Target, an S100 protein from spiny-rayed fishes (Acanthomorphata), possibly a single domain of it: MTELEKCMESLISTFHRYAEAGGDGNTLSKKELKKLLENELPSFLKAQNNPKLVDWMMKDLDLNKDDKLDFEEFLPLIVGLSLACEKCYVRTQKKGKK

Starting nanobody, numbered sequentially rather than by an antibody scheme: QVKLQESGGGLVQPGGSLRLSCASSVPISDFYLMGWYRQAPGKQRELVAGILLLGKTRYADSVKGRFTISRDDAKNTVFLQMNSLTTEDTAVYYCNARGFDGLLYVQYWGQGTQVTVSS

In silico complex, binder last:
Amino acid sequence: MTELEKCMESLISTFHRYAEAGGDGNTLSKKELKKLLENELPSFLKAQNNPKLVDWMMKDLDLNKDDKLDFEEFLPLIVGLSLACEKCYVRTQKKGKK
Amino acid sequence: QVKLQESGGGLVQPGGSLRLSCASSVPISDFYLMGWYRQAPGKQRELVAGILLLGKTRYADSVKGRFTISRDDAKNTVFLQMNSLTTEDTAVYYCNARGFDGLLYVQYWGQGTQVTVSS
Repeated sequence: MTELEKCMESLISTFHRYAEAGGDGNTLSKKELKKLLENELPSFLKAQNNPKLVDWMMKDLDLNKDDKLDFEEFLPLIVGLSLACEKCYVRTQKKGKK
Repeated sequence: QVKLQESGGGLVQPGGSLRLSCASSVPISDFYLMGWYRQAPGKQRELVAGILLLGKTRYADSVKGRFTISRDDAKNTVFLQMNSLTTEDTAVYYCNARGFDGLLYVQYWGQGTQVTVSS
């Protein structure tokens, strides 16, 4: 299994591990999303300094009714964060060091 | 600076159609979620339609089947096709984009475009 295949597997398994811990295994509740972010993306949460952030993201991503996110609703968040981080990485490389 | 500019609003008769556009000053692939919200006088701003970066869409129940959100990444534009309009659809319509600046969650709003449905 290649490095990229391992990354994809880890992302998928991480989502489902948190979805299974409190529910049906295929969707994240707000509580499960909060736990996932706290444990797996702690630097992201620290940067926000906003106790209502998870509530806002849940409303954003759960574009409706069931207060749950499937993987297709979760993945755009990861892509968005990855793109923002990549832009920071590129900008830092252009300035040489820092 | 990220700028969102709405267009396509106006006056229309009940049963008519309008197409709203939201042009972005940056690639819309930079945002994980874009959407349309509306606010009628004296009411809270409410979600009308949203589109995720990977194309999944959601609609408010009041517009489902009548409105269609779509995106054109080549034009950096999100659209709202509004059909079978009623007076209840009269509002200022706002484009919204959600993304990140580094690790910071950020939102961007357009200035709004008025949609008026009246006889």

The site lay mostly on target helices, within Ser43 to Leu61 and Glu72 to Cys88, with Leu63, Lys65 and Asp70 in the loop between. Every structure and binding outcome below was computed, and none was measured. The starting nanobody had no reliable pose on the target. Each step made substitutions in the best design so far and was compared with it.

## Step 1: G50D

G50D put an acid in place of the binder's CDR2 Gly50, whose contacts were unknown. The model output was impaired binding. The variant had no reliable pose either, so no contact explained the loss, and Gly50 stayed.

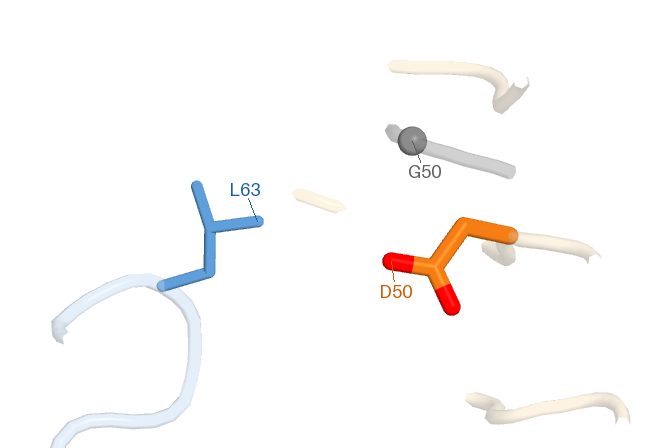
G50D near target Leu63, with the old side chain gray, the new one orange and target residues blue. These views use one predicted model apiece and draw its polar contacts as dashes; some don't hold up in repeat predictions, and the text doesn't count them.

## Step 2: L33V

L33V shortened the binder's Leu33 in CDR1, which had no assignable partners. The predicted call was essentially no change in binding. The pose remained uncertain with valine, and leucine was retained.

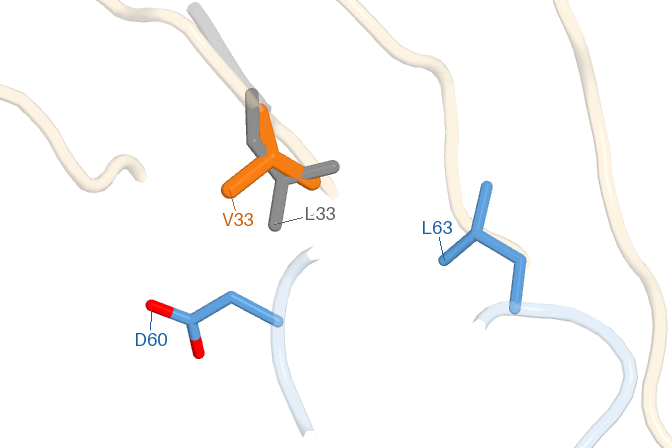
L33V with target Asp60 and Leu63.

## Step 3: L52R+K56Y

L52R+K56Y added a positive charge at one CDR2 position and removed one at another, both with unknown contacts. On this prediction, the pair made binding weaker. No dependable pose emerged to apportion the blame, and both were dropped.

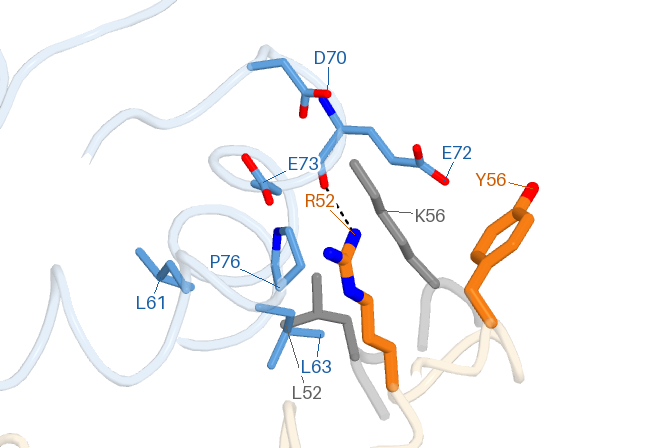
L52R+K56Y with target Leu61, Leu63, Asp70, Glu72, Glu73 and Pro76.

## Step 4: L54M+L104Q

L54M+L104Q replaced a leucine in CDR2 and another in CDR3, neither yet placed against the target. Afterwards, the binder was predicted to hold on more loosely. It still lacked a credible pose, leaving the cause open, and both leucines stayed.

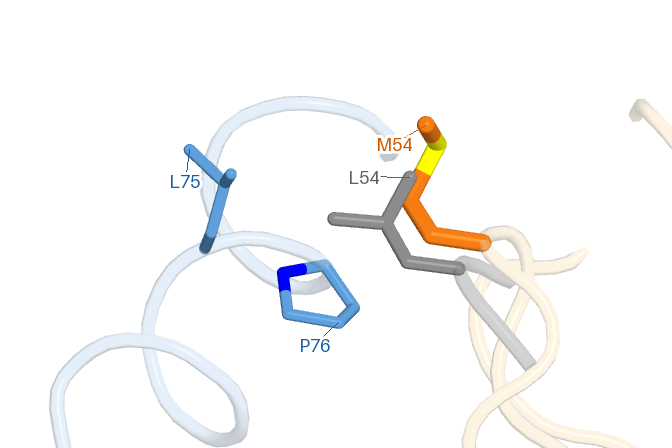
L54M with target Leu75 and Pro76.

## Step 5: Y105R

Y105R exchanged the binder's CDR3 Tyr105, also without defined contacts, for a long, positive side chain. In the model, it appeared to enhance binding greatly, and a confident pose emerged. Arg105 lay against target Leu53 and Trp56, formed a salt bridge with target Asp60 and made a backbone hydrogen bond to target Gln48. Arginine probably suited the spot because its stem can cover nonpolar surface while its tip reaches an acid. This became the best design so far.

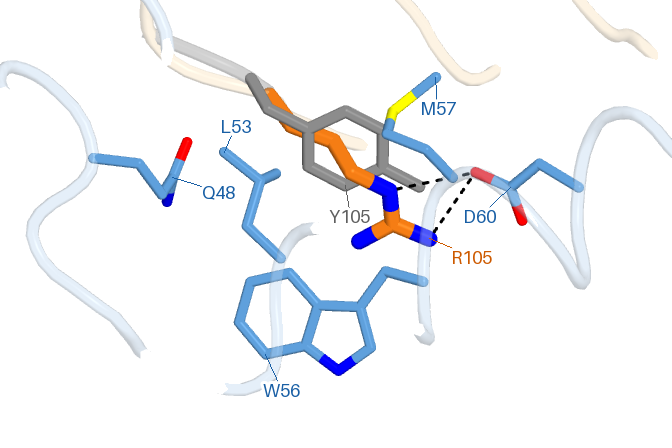
Y105R with target Gln48, Leu53, Trp56, Met57 and Asp60.

## Step 6: L104E

L104E made an acid of the binder's Leu104, which had rested against target Gln48. The model output was severely impaired binding, with no reliable pose. A charge may have been costly to shield from water here, and glutamine had also featured in a weaker variant in step 4. Leu104 stayed.

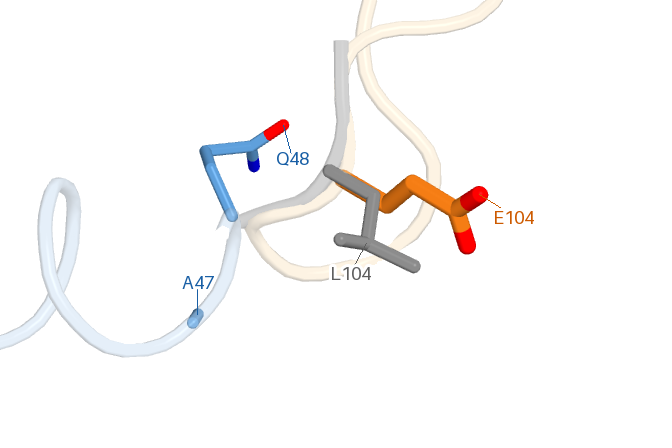
L104E with target Ala47 and Gln48.

## Step 7: G102W

G102W placed the largest side chain at the binder's Gly102, which had only grazed target Leu81, Ala84 and Cys88. The predicted call was greatly reduced binding. The pose became uncertain, perhaps because there was no room for a side chain or because CDR3 needed glycine's backbone freedom. Glycine was kept.

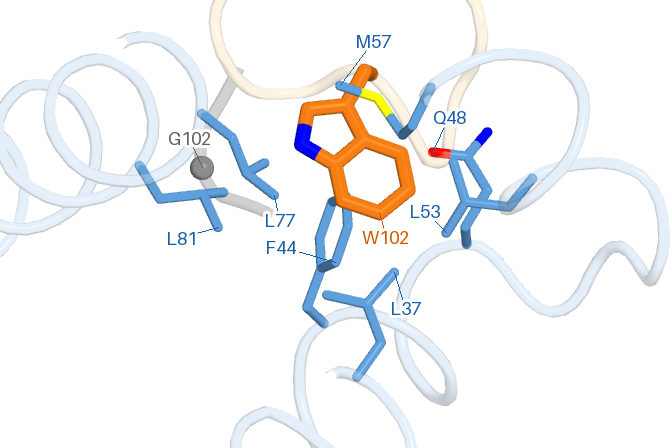
G102W laid onto the earlier design's pose, with target residues including Phe44, Met57, Leu77 and Leu81.

## Step 8: S29M+K56R

S29M+K56R changed the binder's Ser29, which had brushed target Leu83, and its Lys56, which had formed salt bridges with target Asp70 and Glu73 and packed against Glu72 and Glu73. On this prediction, the pair made binding stronger.

Met29 still only brushed Leu83, while Arg56 extended the salt bridges to Glu72. Packing between binder Leu53 and target Pro76 was lost. Arginine's broad charged group plausibly spanned the acidic cluster better, although neither substitution was tested alone. Both were carried forward.

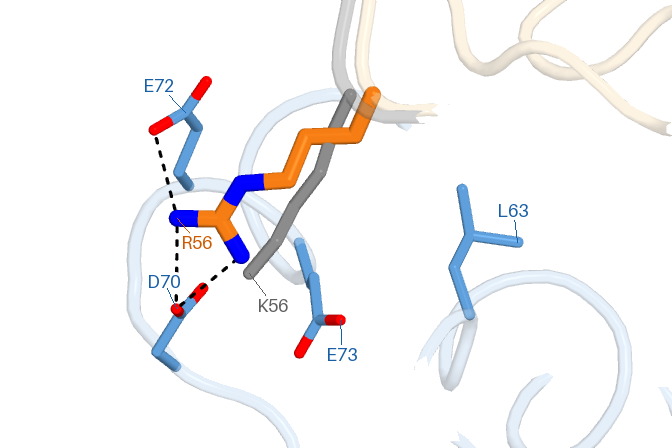
K56R with target Leu63, Asp70, Glu72 and Glu73.

## Step 9: R56S+R98K

R56S+R98K altered the binder's Arg56, paired with target Asp70, Glu72 and Glu73, and its Arg98, paired with target Asp60. Afterwards, the binder was expected to hold on far more loosely, and it had no trustworthy pose. Serine could not supply a charge to the cluster, and lysine may have met Asp60 less well. Either could have been responsible, and both arginines stayed.

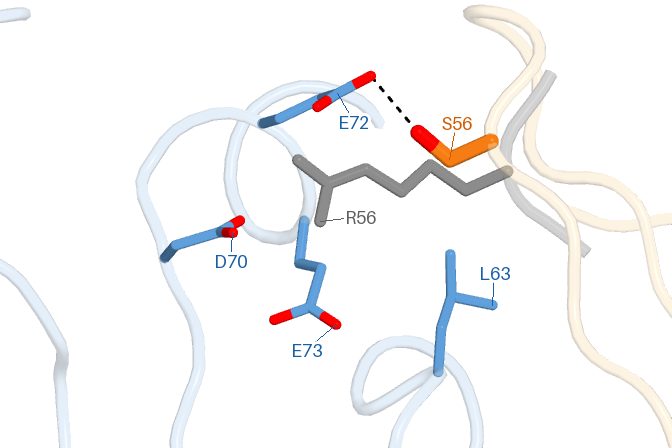
R56S with target Leu63, Asp70, Glu72 and Glu73.

## Step 10: R56K+R105Y

R56K+R105Y restored the starting residues at binder Arg56, facing the acidic cluster, and binder Arg105, touching target Gln48, Leu53, Trp56 and Asp60. As modelled, this appeared to impair binding greatly.

Lys56 gave up the salt bridge to Glu72. Tyr105 kept target Gln48 and Leu53 but lost Trp56 and Asp60. Binder Tyr32 also shifted from target Met57 and Asp60 to Leu77. New contacts from binder Arg98 to Asp60 and binder Leu103 to Gln48 evidently did not compensate. Given step 5, losing Arg105 probably mattered considerably. Neither reversion was kept.

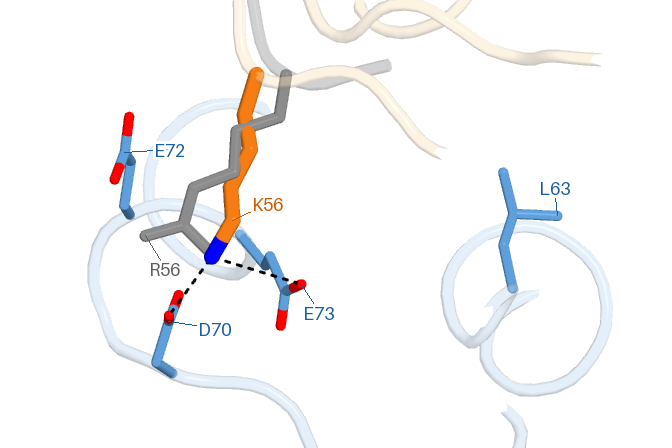
R56K with target Leu63, Asp70, Glu72 and Glu73.

## Step 11: Y32I

Y32I replaced the binder's Tyr32, which had packed against target Met57, Asp60 and Pro76 and hydrogen bonded to Asp60. The model output was sharply impaired binding, without a confident pose. Isoleucine has neither the flat ring nor the hydroxyl, so it probably could not serve this mixed nonpolar and acidic surface. Tyrosine stayed.

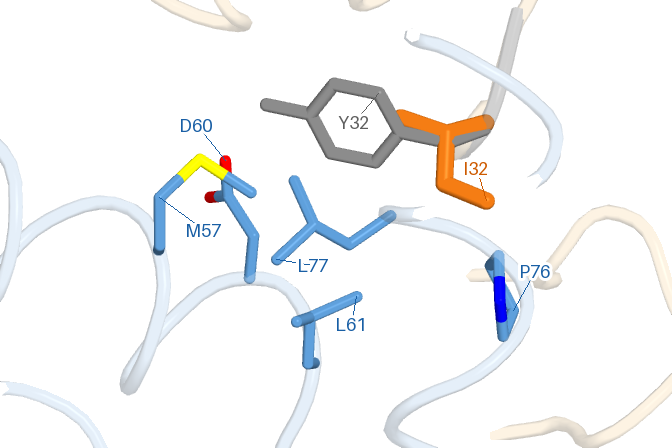
Y32I laid onto the earlier design's pose, with target Met57, Asp60, Leu61, Pro76 and Leu77.

## Step 12: Y32H+G102V

Y32H+G102V gave the binder a smaller ring at Tyr32, the partner of target Met57, Asp60 and Pro76, and a branched side chain at Gly102, beside target Leu81, Ala84 and Cys88. The predicted call was much reduced binding, with no reliable pose. Histidine may have lacked tyrosine's reach, and valine may have crowded or strained the loop. Both positions had been sensitive on their own, so the blame was unresolved and the pair was discarded.

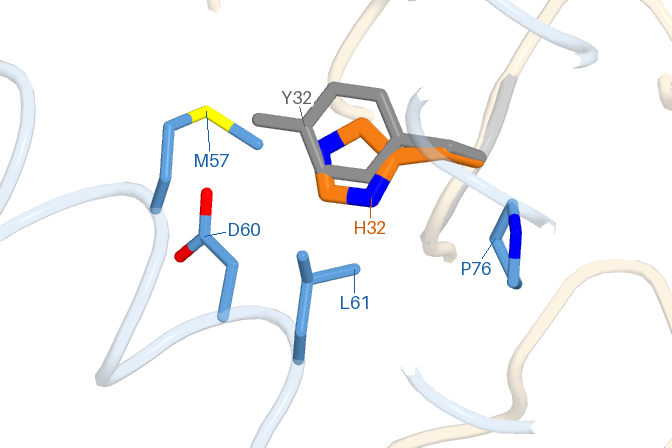
Y32H laid onto the earlier design's pose, with target Met57, Asp60, Leu61 and Pro76.

## Step 13: R105L

R105L put a purely nonpolar residue at binder Arg105, which had engaged target Gln48, Leu53, Trp56 and Asp60. On this prediction, binding became far weaker, and the pose was no longer dependable. Like tyrosine, leucine cannot form a salt bridge with Asp60, which suggested that hydrophobic surface alone was insufficient here. Arg105 was retained.

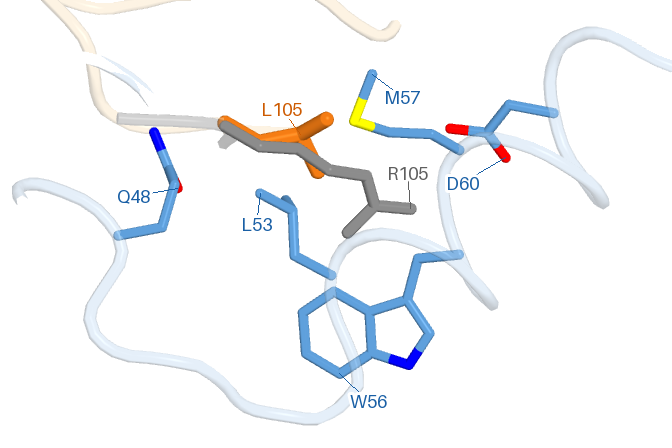
R105L with target Gln48, Leu53, Trp56, Met57 and Asp60.

## Step 14: R58G

R58G removed the side chain of the binder's CDR2 Arg58, which had leaned on target Leu63. Afterwards, the binder was predicted to hold on far more tightly.

Gly58 hardly reached Leu63, but binder Leu33 now packed against it, and binder Leu54 met target Glu72. The likely reading was that the arginine had been in the way, and that removing it let its neighbours settle onto the target. This became the best design so far.

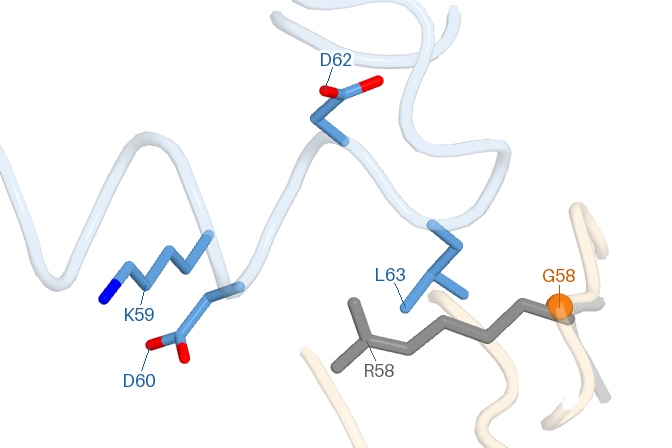
R58G with target Lys59, Asp60, Asp62 and Leu63.

## Step 15: G58L

G58L added a hydrophobic side chain at binder Gly58, which had only skimmed target Leu63. In the model, it appeared to impair binding greatly. Leu58 packed against Leu63, and binder Leu104 gained target Ala47, but binder Leu33 lost its contact with Leu63. Since an uncharged residue also fared poorly here, bulk seemed a likelier problem than arginine's charge. Gly58 stayed.

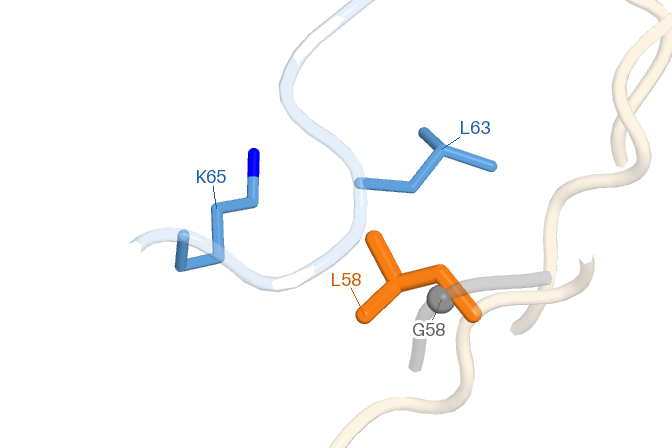
G58L with target Leu63 and Lys65.

## Step 16: R56E+G58Y

R56E+G58Y reversed the charge of binder Arg56, paired with target Asp70, Glu72 and Glu73, and put a ring at binder Gly58, next to target Leu63. The model output was heavily impaired binding.

Glu56 touched Leu63 and Glu73 but brought a negative charge close to the whole acidic cluster. Tyr58 lay against target Leu63 and Lys65, while binder Leu33 and Leu54 lost the contacts gained in step 14. Repulsion and crowding probably both contributed, and neither substitution was kept.

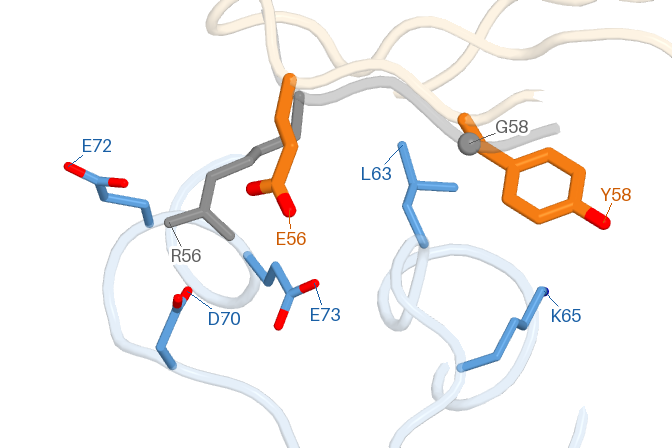
R56E+G58Y with target Leu63, Lys65, Asp70, Glu72 and Glu73.

## Step 17: L103V

L103V trimmed the binder's CDR3 Leu103, which had packed against target Ser43, Phe44 and Ala47. The predicted call was reduced binding. Val103 kept Phe44 and Ala47 but no longer reached Ser43, and binder Leu54 lost target Glu72. Valine presumably covered this patch less completely, so leucine stayed.

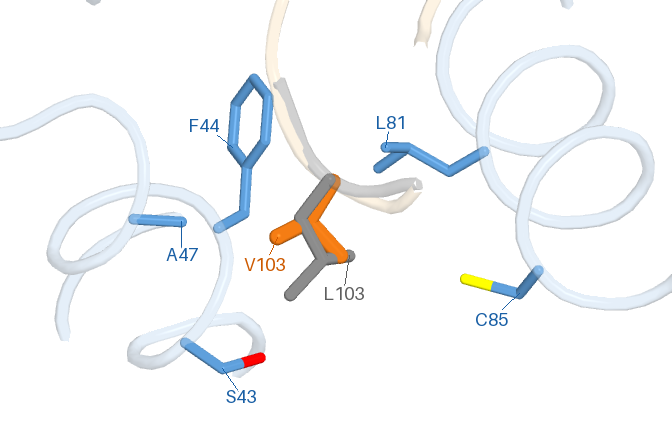
L103V with target Ser43, Phe44, Ala47, Leu81 and Cys85.

## Step 18: L54H+L103W

L54H+L103W changed binder Leu54, which had touched target Glu72, Leu75 and Pro76, and binder Leu103, on target Ser43, Phe44 and Ala47. On this prediction, the pair made binding weaker.

His54 hydrogen bonded to Glu72, including its backbone, and kept Pro76 but lost Leu75. Trp103 held the old contacts and added target Leu41, Leu81 and Cys85. These richer contacts did not account for the decline, though burying a polar histidine or fitting a large ring may have carried a cost. Both leucines stayed.

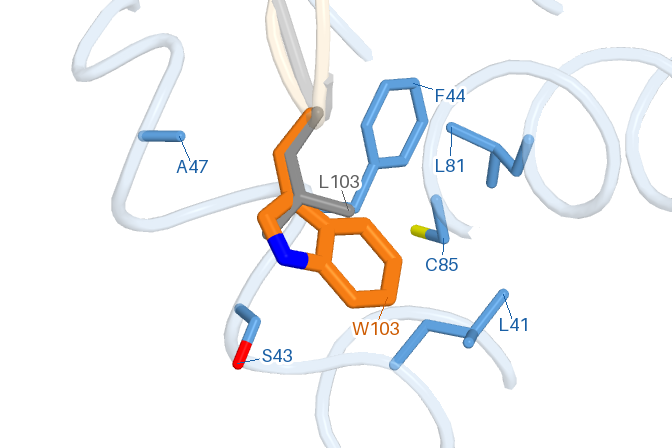
L103W with target Leu41, Ser43, Phe44, Ala47, Leu81 and Cys85.

## Step 19: G50D+R56Y

G50D+R56Y replaced binder Gly50, in light contact with target Leu63, and binder Arg56, paired with the acidic cluster. Afterwards, the binder was expected to hold on far more loosely, and no reliable pose remained. Tyrosine could not replace the salt bridges, and aspartate, already unfavorable in step 1, may have fitted poorly beside Leu63. Both were dropped.

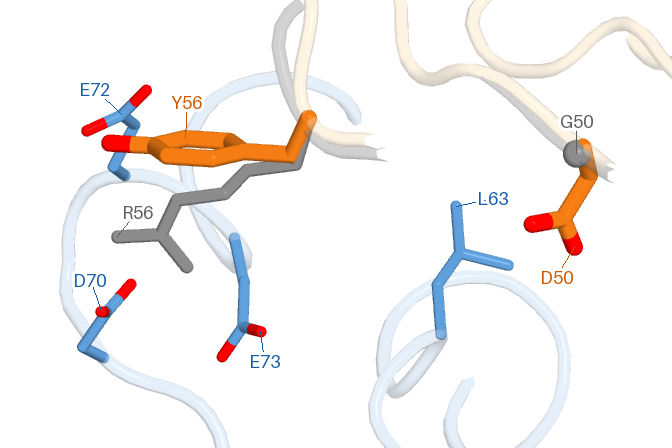
G50D+R56Y laid onto the earlier design's pose, with target Leu63, Asp70, Glu72 and Glu73.

## The final design

The best design overall came from step 14 and carried S29M+K56R+R58G+Y105R. It had a confident modelled interface and was predicted to bind far better than the start.

Final sequence: QVKLQESGGGLVQPGGSLRLSCASSVPIMDFYLMGWYRQAPGKQRELVAGILLLGRTGYADSVKGRFTISRDDAKNTVFLQMNSLTTEDTAVYYCNARGFDGLLRVQYWGQGTQVTVSS

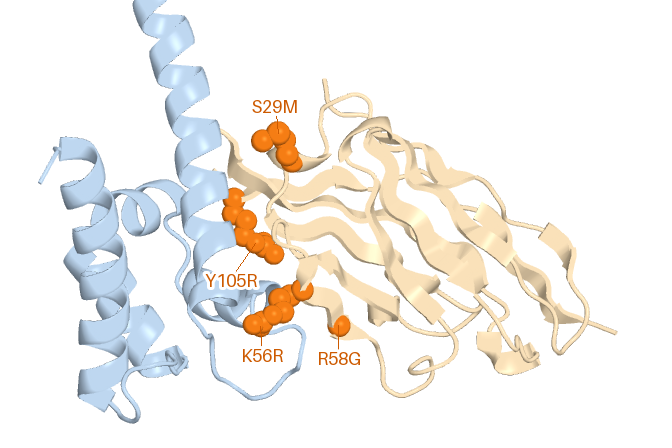
The whole final complex, with the target pale blue, the binder pale orange and side chains that differ from the start as orange spheres.

## What this target wants

The predictions favored positive charge facing the target's acids. Binder Arg56 met Asp70, Glu72 and Glu73, while Arg98 and Arg105 met Asp60. The evidence was cleanest for Arg105, which also covered target Leu53 and Trp56. Binder Tyr32 supplied both a ring for Met57 and Pro76 and a hydrogen bond to Asp60.

The nonpolar surface was served by binder Leu33 and Leu52 around target Leu63, Leu53 and Leu54 around target Pro76, and Leu103 and Leu104 along target Ser43 to Gln48. Binder Phe100 packed against target Phe44, Met57, Leu77, Gly80 and Leu81, and binder Asp30 paired with target Lys87, though neither was varied.

The predictions also favored leaving room, with glycine at binder positions 50, 58 and 102. They argued against acids at 50, 56 and 104, losing the positive charge at 56 or 105, replacing Tyr32 and shortening Leu103. Extra contacts were no guarantee of better predicted binding, and one of the large gains came from taking a side chain away.